User: The target is a VRR-NUC domain-containing protein: MVGPQMRGCDMTRRETYIEAKVCHYAHNKGWRQRKMQFIGRRGCPDRWFMRANGELIIIEFKDPNGKLSPHQRREVNWLKDHGFNAHVVDSIEQGRAIFDEWDAEPEE
The starting design is an 86-residue minibinder: QSEADIEFAFDIIETILKVLIREGVAEDPKAFREALMIGVRAAAPFLFDGEPGSLDRIRREIAPHLSKSHQDALISELRELRREHQ

Structure prediction before any mutation:
Amino acid sequence: MVGPQMRGCDMTRRETYIEAKVCHYAHNKGWRQRKMQFIGRRGCPDRWFMRANGELIIIEFKDPNGKLSPHQRREVNWLKDHGFNAHVVDSIEQGRAIFDEWDAEPEE
Amino acid sequence: QSEADIEFAFDIIETILKVLIREGVAEDPKAFREALMIGVRAAAPFLFDGEPGSLDRIRREIAPHLSKSHQDALISELRELRREHQ
Repeated sequence: MVGPQMRGCDMTRRETYIEAKVCHYAHNKGWRQRKMQFIGRRGCPDRWFMRANGELIIIEFKDPNGKLSPHQRREVNWLKDHGFNAHVVDSIEQGRAIFDEWDAEPEE
Repeated sequence: QSEADIEFAFDIIETILKVLIREGVAEDPKAFREALMIGVRAAAPFLFDGEPGSLDRIRREIAPHLSKSHQDALISELRELRREHQ
């Protein structure tokens, strides 16, 4: 008889793996990061990346098969609409590209 | 660069976020963004061997963007955080 214990969600482990690889990539480019806690708000993006000169990138990591909750989508869009560099990332390649494109942006 | 300094830098940002949200500053997105980015710039030296930012500098830079009551709330919480860090 099969036990009642459910397997861990592959989506959670895959999301954690994507996050770890992107955080490592960002660290090698000089970024420091932390999972931030927002008291009184739900769905706020988890990881805040900071680098010299007050550079800030905000990322919500998701498994490719995962969906943003309505709260998460609203918060990411609010941040984008108000000038923050906020992203939803569901792959290692996408996450790396964010940091590559930041470094490649021309300064006017 | 010690992990304690890095942790303190992010604690500064998290404290600013909590105060801005608690005081309703998020209803003014321009003021919210300006105050938060001032905090991010003040915290950055802790990440990269800079000198700790001063509370006087933070207050001076945020003064054009926040009411006196919001300034006082923010500086009060940051002062407490700094005391606990030391």
Where do they meet?

Advisor: The binder's first two helices cover a site made of target strands, loops and a helix. Target Met36, Trp48, Met50, Leu56 and Phe84 form its hydrophobic centre, with Arg32 and Arg34 along one edge and Trp78 and His82 along another. All structures and binding effects described here are computed predictions, not laboratory measurements. Each mutant is built on and compared with the template, the best design so far, and replacements always refer to the binder.

User: What happens with p.Arg33His and p.Glu61Leu?

Advisor: This mutant underperforms badly in silico. In helix 2, binder Arg33 hydrogen-bonds to the backbone of target His82 and rests against Gly83 and Phe84, while binder Glu61 in helix 3 has no lasting target contact. The mutant cannot be placed reliably, so its contacts offer no explanation.

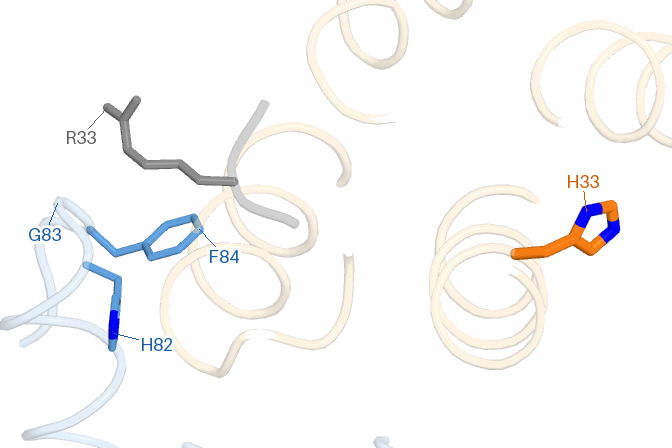
Binder p.Arg33His is overlaid on the template's pose, with the old side chain gray, the new one orange, and target His82, Gly83 and Phe84 blue. Each close-up shows one of several predicted models, with close polar atoms joined by dashes; some don't hold up in repeat predictions, and the text doesn't count them.

User: And p.Ser2Asn with p.Ile21Ala?

Advisor: Predicted binding is reduced. Binder Ile21 in helix 1 leans on target Arg41, whereas Ala21 meets target Ile39; binder position 2, previously free, now grazes target Ala52. The binder shifts, gaining a salt bridge to target Arg32 but separating its Ile13 and Leu17 from target Met50 and Trp48, respectively. The lost hydrophobic packing may outweigh the gains.

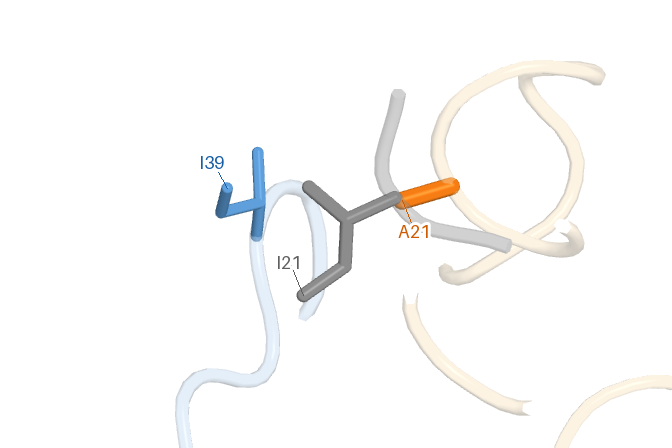
Binder p.Ile21Ala is shown by target Ile39, with the old binder overlaid on the new pose.

User: What about p.Glu14Ile and p.Met37Tyr?

Advisor: The pair is far inferior by the score. Binder Glu14 forms a salt bridge with target Arg34 and a hydrogen bond to the Gln37 backbone, neither of which an isoleucine side chain can make. Binder Met37 lies on target Leu56 and Phe84, where rigid tyrosine may fit poorly. No dependable pose emerges to check either idea.

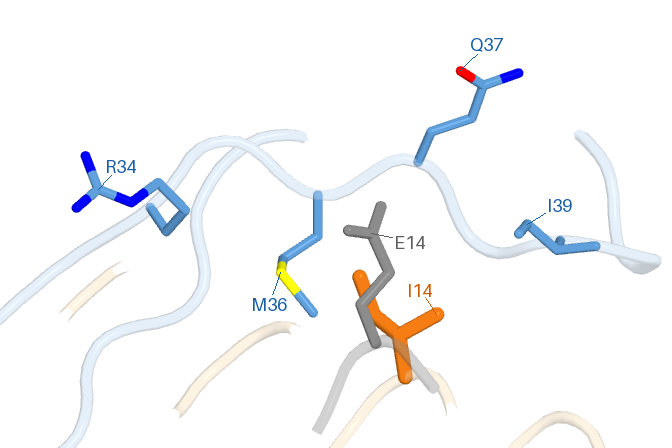
Binder p.Glu14Ile appears with target Arg34, Met36, Gln37 and Ile39.

User: How do p.Arg41Leu and p.Ala43Met fare?

Advisor: Predicted binding is sharply reduced. In helix 2, binder Arg41 only brushes target Asn53 and Gly54, and binder Ala43 just reaches target Met50. Such light contacts do not explain the loss, and the mutant's placement is uncertain.

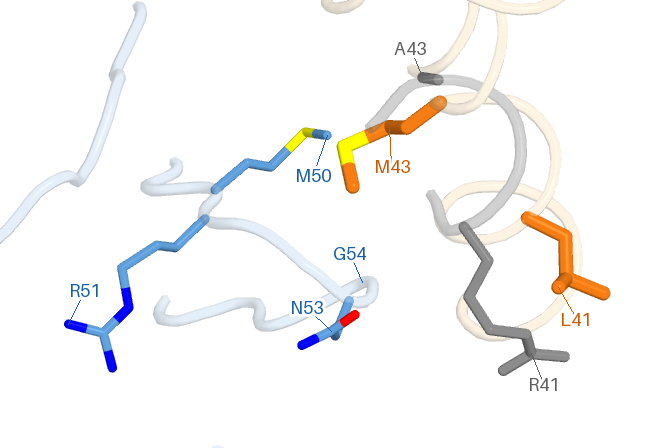
Binder p.Arg41Leu and p.Ala43Met are overlaid on the template's pose near target Met50, Arg51, Asn53 and Gly54.

User: What about p.Arg33His with p.Leu36Ile?

Advisor: This mutant outperforms the start in silico and becomes the template. Binder His33 lies against target His82, Gly83 and Phe84, hydrogen-bonding to the backbone of Gly83 instead of His82. Binder Ile36 keeps leucine's hydrophobic contacts with target Trp48 and Phe84. Meanwhile, binder Ala26 gains packing against target Trp78 and a backbone hydrogen bond to His82. A closer fit along this edge may explain the gain, but neither replacement is tested alone.

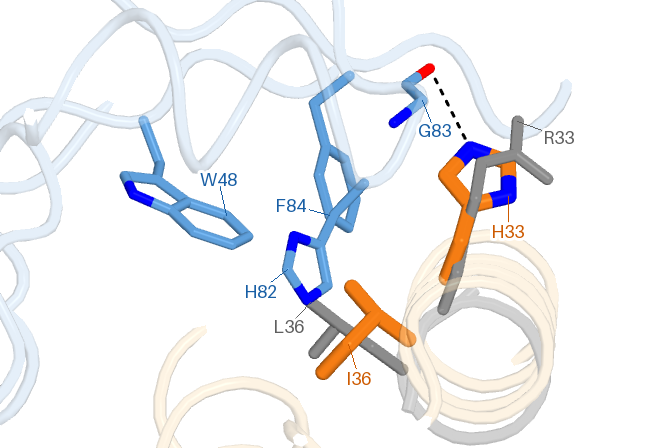
Binder p.Arg33His and p.Leu36Ile appear with target Trp48, His82, Gly83 and Phe84.

User: And p.Glu61Leu with p.His70Gln?

Advisor: It is far inferior to the new template by the score. These positions, in helices 3 and 4, make no stable target contact before or after, yet the binder moves and its Ala26 loses target Trp78 and His82. Both mutants containing Leu61 fare poorly, hinting at an indirect effect on the binder's fold.

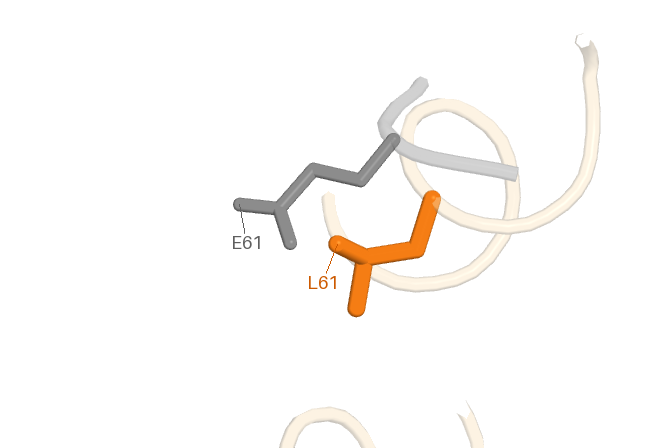
Binder p.Glu61Leu is shown with the old binder overlaid on the new pose and no target residue nearby.

User: What do p.Phe10Asn and p.Arg41Lys do?

Advisor: They greatly reduce predicted binding, leaving no trustworthy pose. Binder Phe10 in helix 1 nestles among target Arg32, Gln33, Arg34, Met36, Trp48 and Met50, a space that small, polar asparagine probably cannot fill. Binder Arg41 only skims target Gly54, and lysine keeps its charge, so losing the ring is the likelier cause.

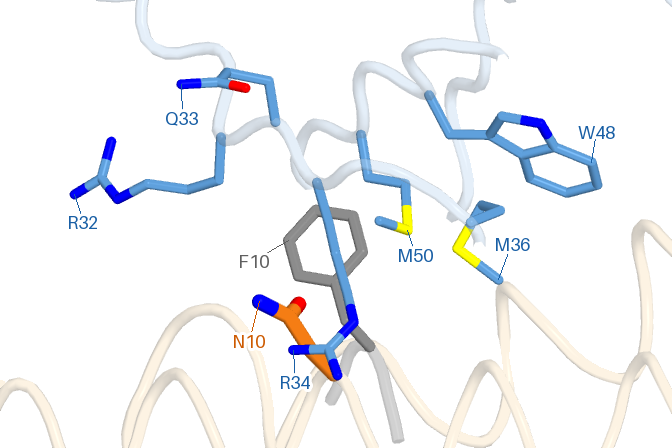
Binder p.Phe10Asn is shown among target Arg32, Gln33, Arg34, Met36, Trp48 and Met50.

User: How about p.Phe10Arg with p.Ala44Val?

Advisor: The mutant underperforms by a wide margin in silico. Binder Arg10 retains only target Met36 from the ring's partners, and binder Asp11 and Glu14 lose their salt bridges to target Arg34, perhaps disturbed by the added positive charge. In helix 2, binder Val44 presses on target Ala52, which alanine only brushes.

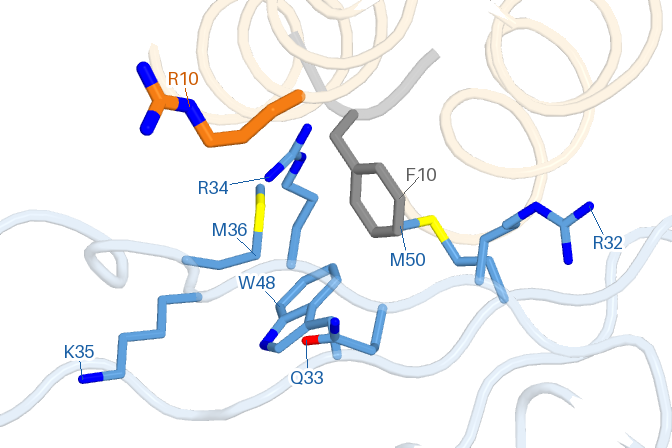
Binder p.Phe10Arg appears with target residues including Arg34, Met36, Trp48 and Met50.

User: And p.Pro29Ile with p.Phe48Arg?

Advisor: Predicted binding is much reduced. Binder position 29 trades target His82 for Arg41 and Glu75. At the other end of helix 2, binder Arg48 loses phenylalanine's contacts with target Arg51 and Ala52. The pose changes and binder Ile13 leaves target Met36, Trp48 and Met50, suggesting that one or both original residues help seat the binder over the hydrophobic centre.

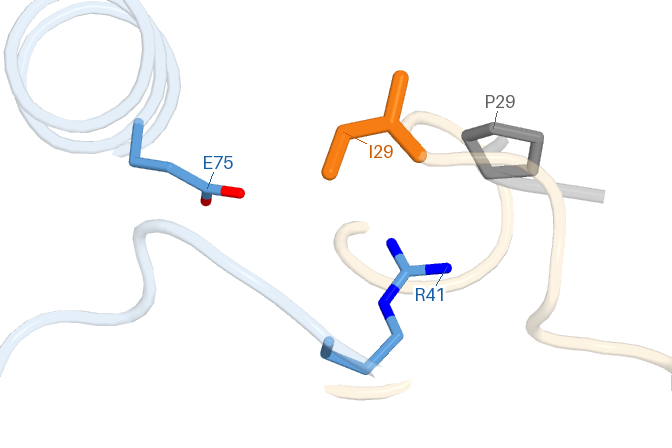
Binder p.Pro29Ile is shown near target Arg41 and Glu75, with the old binder overlaid on the new pose.

User: What comes of p.Phe10Leu and p.His33Glu?

Advisor: By the score, this mutant is far inferior, and its position on the target is unresolved. Leucine is hydrophobic but lacks the broad ring that lies against target Met36, Trp48 and Met50. Glutamate puts a negative charge where histidine meets target His82 and Phe84. Either could be costly.

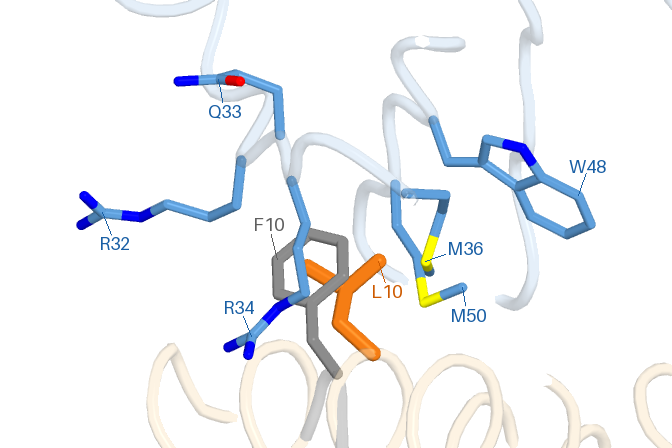
Binder p.Phe10Leu is drawn with target Arg32, Gln33, Arg34, Met36, Trp48 and Met50.

User: What about p.Phe10Gln and p.Ala44Tyr?

Advisor: They underperform heavily in silico. Binder Gln10 hydrogen-bonds to the backbone of target Gln33 and touches Arg34, but gives up the ring's hydrophobic partners. Binder Tyr44 meets target Arg51 and Ala52 more fully than alanine does, while binder Leu47 loses target Arg32 and Met50. The new contacts apparently cannot make up for the lost packing.

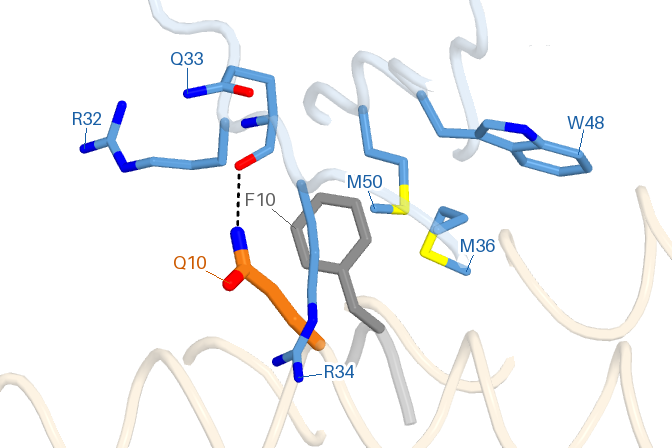
Binder p.Phe10Gln appears with target residues including Gln33, Arg34, Trp48 and Met50.

User: And p.Lys18Phe with p.Ala44Met?

Advisor: Predicted binding is strongly reduced. Binder Phe18 in helix 1 reaches target Ile39, whereas lysine has no steady partner. Binder Met44 lies against target Met50, Ala52 and Gly54, replacing alanine's faint contacts. These additions do not explain the drop, although every mutant that enlarges position 44 does poorly, always alongside another replacement.

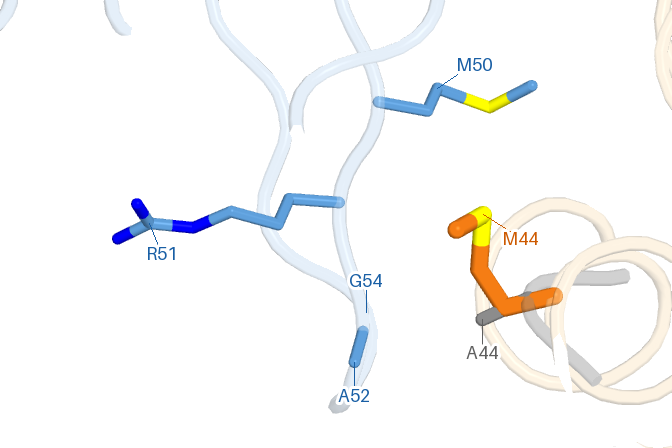
Binder p.Ala44Met is shown beside target Met50, Arg51, Ala52 and Gly54.

User: How do p.Phe10Pro and p.Ile36Phe fare?

Advisor: The result is greatly inferior by the score, with no reliable placement. Proline removes the ring that rests on target Met36, Trp48 and Met50, and probably distorts helix 1 because it lacks a backbone amide hydrogen. Phenylalanine may also crowd target Trp48 and Phe84, where binder Ile36 fits.

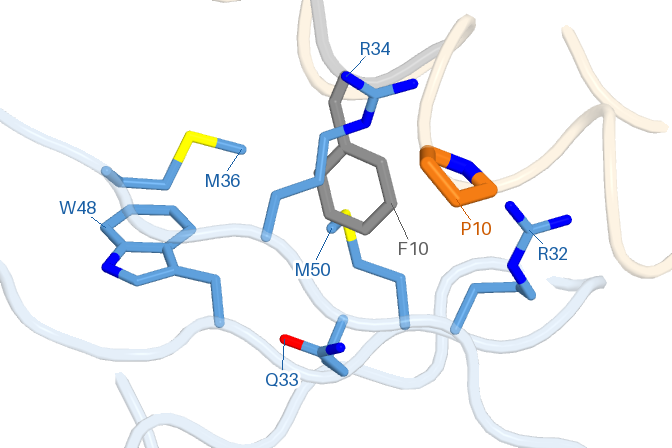
Binder p.Phe10Pro is drawn among target Arg32, Gln33, Arg34, Met36, Trp48 and Met50.

User: And p.Ala4Arg with p.Pro45Ala?

Advisor: Predicted binding is improved, and both replacements join the template. Neither position holds a target contact before or after, so the effect seems indirect. Binder Gln1 gains a hydrogen bond to target Arg32, and binder Ala43 and Ala44 settle onto target Met50 as binder Leu47 leaves it. Removing proline may make helix 2 more regular, but the new arginine in helix 1 could also contribute.

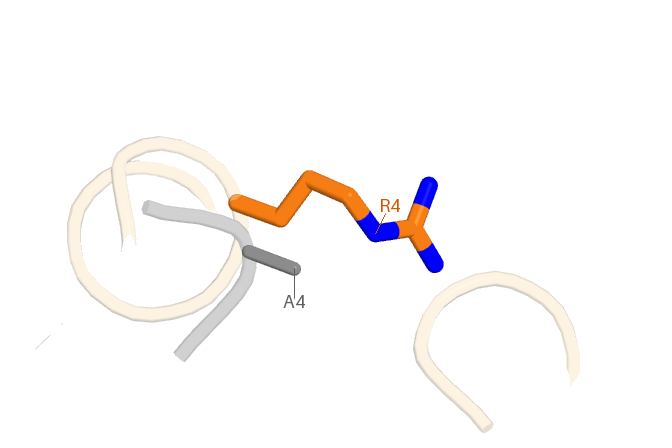
Binder p.Ala4Arg is shown with no target residue close enough to draw.

User: What happens with p.Leu17Ala and p.Ile21Ala?

Advisor: Predicted binding is essentially unchanged, and the template stays. Binder Leu17 touches target Ile39 and Trp48, and binder Ile21 also meets that isoleucine. The alanines keep only a faint contact from position 21, and binder Met37 loses target Phe84. This end of helix 1 seems to contribute little in this template, although the earlier mutant containing Ala21 underperforms.

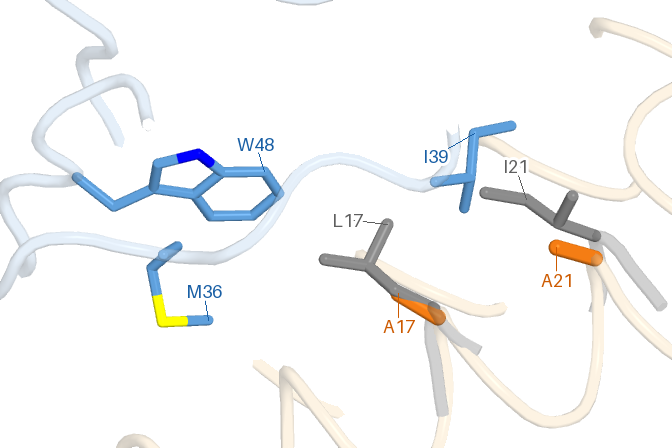
Binder p.Leu17Ala and p.Ile21Ala appear with target Met36, Ile39 and Trp48.

User: What about p.Ala26Leu and p.His33Asn?

Advisor: The mutant roughly matches the template in silico and is not carried forward. In the binder's loop, Leu26 keeps target Trp78 and adds Arg41, but loses the backbone hydrogen bond to His82. Binder Asn33 retains histidine's contact with target Phe84 and hydrogen-bonds to the His82 backbone. Gains and losses plausibly cancel.

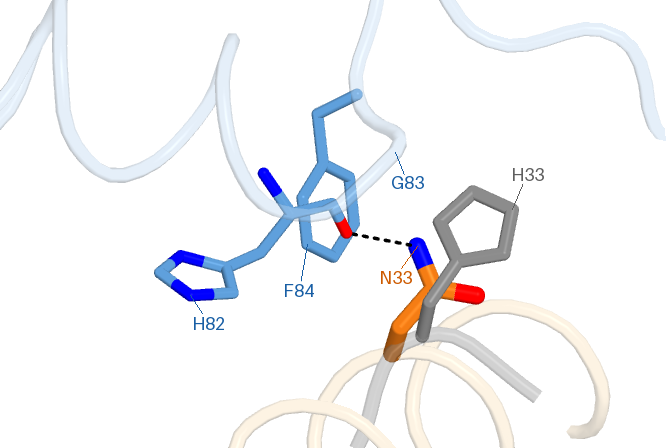
Binder p.His33Asn is shown beside target His82, Gly83 and Phe84.

User: Which design is best overall?

Advisor: The one carrying p.Ala4Arg, p.Arg33His, p.Leu36Ile and p.Pro45Ala far outperforms the start in silico and has a confidently predicted interface.
Its sequence is: QSERDIEFAFDIIETILKVLIREGVAEDPKAFHEAIMIGVRAAAAFLFDGEPGSLDRIRREIAPHLSKSHQDALISELRELRREHQ

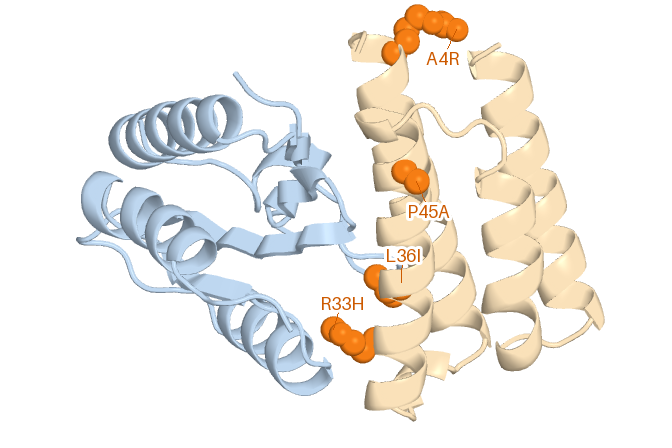
The whole final complex shows the target in pale blue and the binder in pale orange, with side chains that differ from the start as orange spheres.

User: What does this target want from a binder?

Advisor: The predictions favor a hydrophobic face with polar edges, though paired replacements leave individual roles inferred. Binder Phe10 and Ile13 cover target Met36, Trp48 and Met50, and every mutant lacking that aromatic ring fares far worse. Nonpolar binder Ile36, Met37 and Val40 extend the patch across target Phe84 and Leu56, while binder Phe48 covers target Arg51 and Ala52.

At the edges, the predictions favor acidic binder residues at 7, 11 and 14 around target Arg34, and histidine or possibly asparagine at binder position 33 beside target His82 and Phe84. Alanines suit binder positions 43 to 45, near target Met50, whereas large side chains at 17 and 21 appear dispensable in the best design.

The changes to avoid in the binder, by these predictions, are removing Phe10, losing the acid at 14, adding bulk at 43 or 44, and placing arginine at 48 or leucine at 61. Extra contacts alone do not ensure better predicted binding.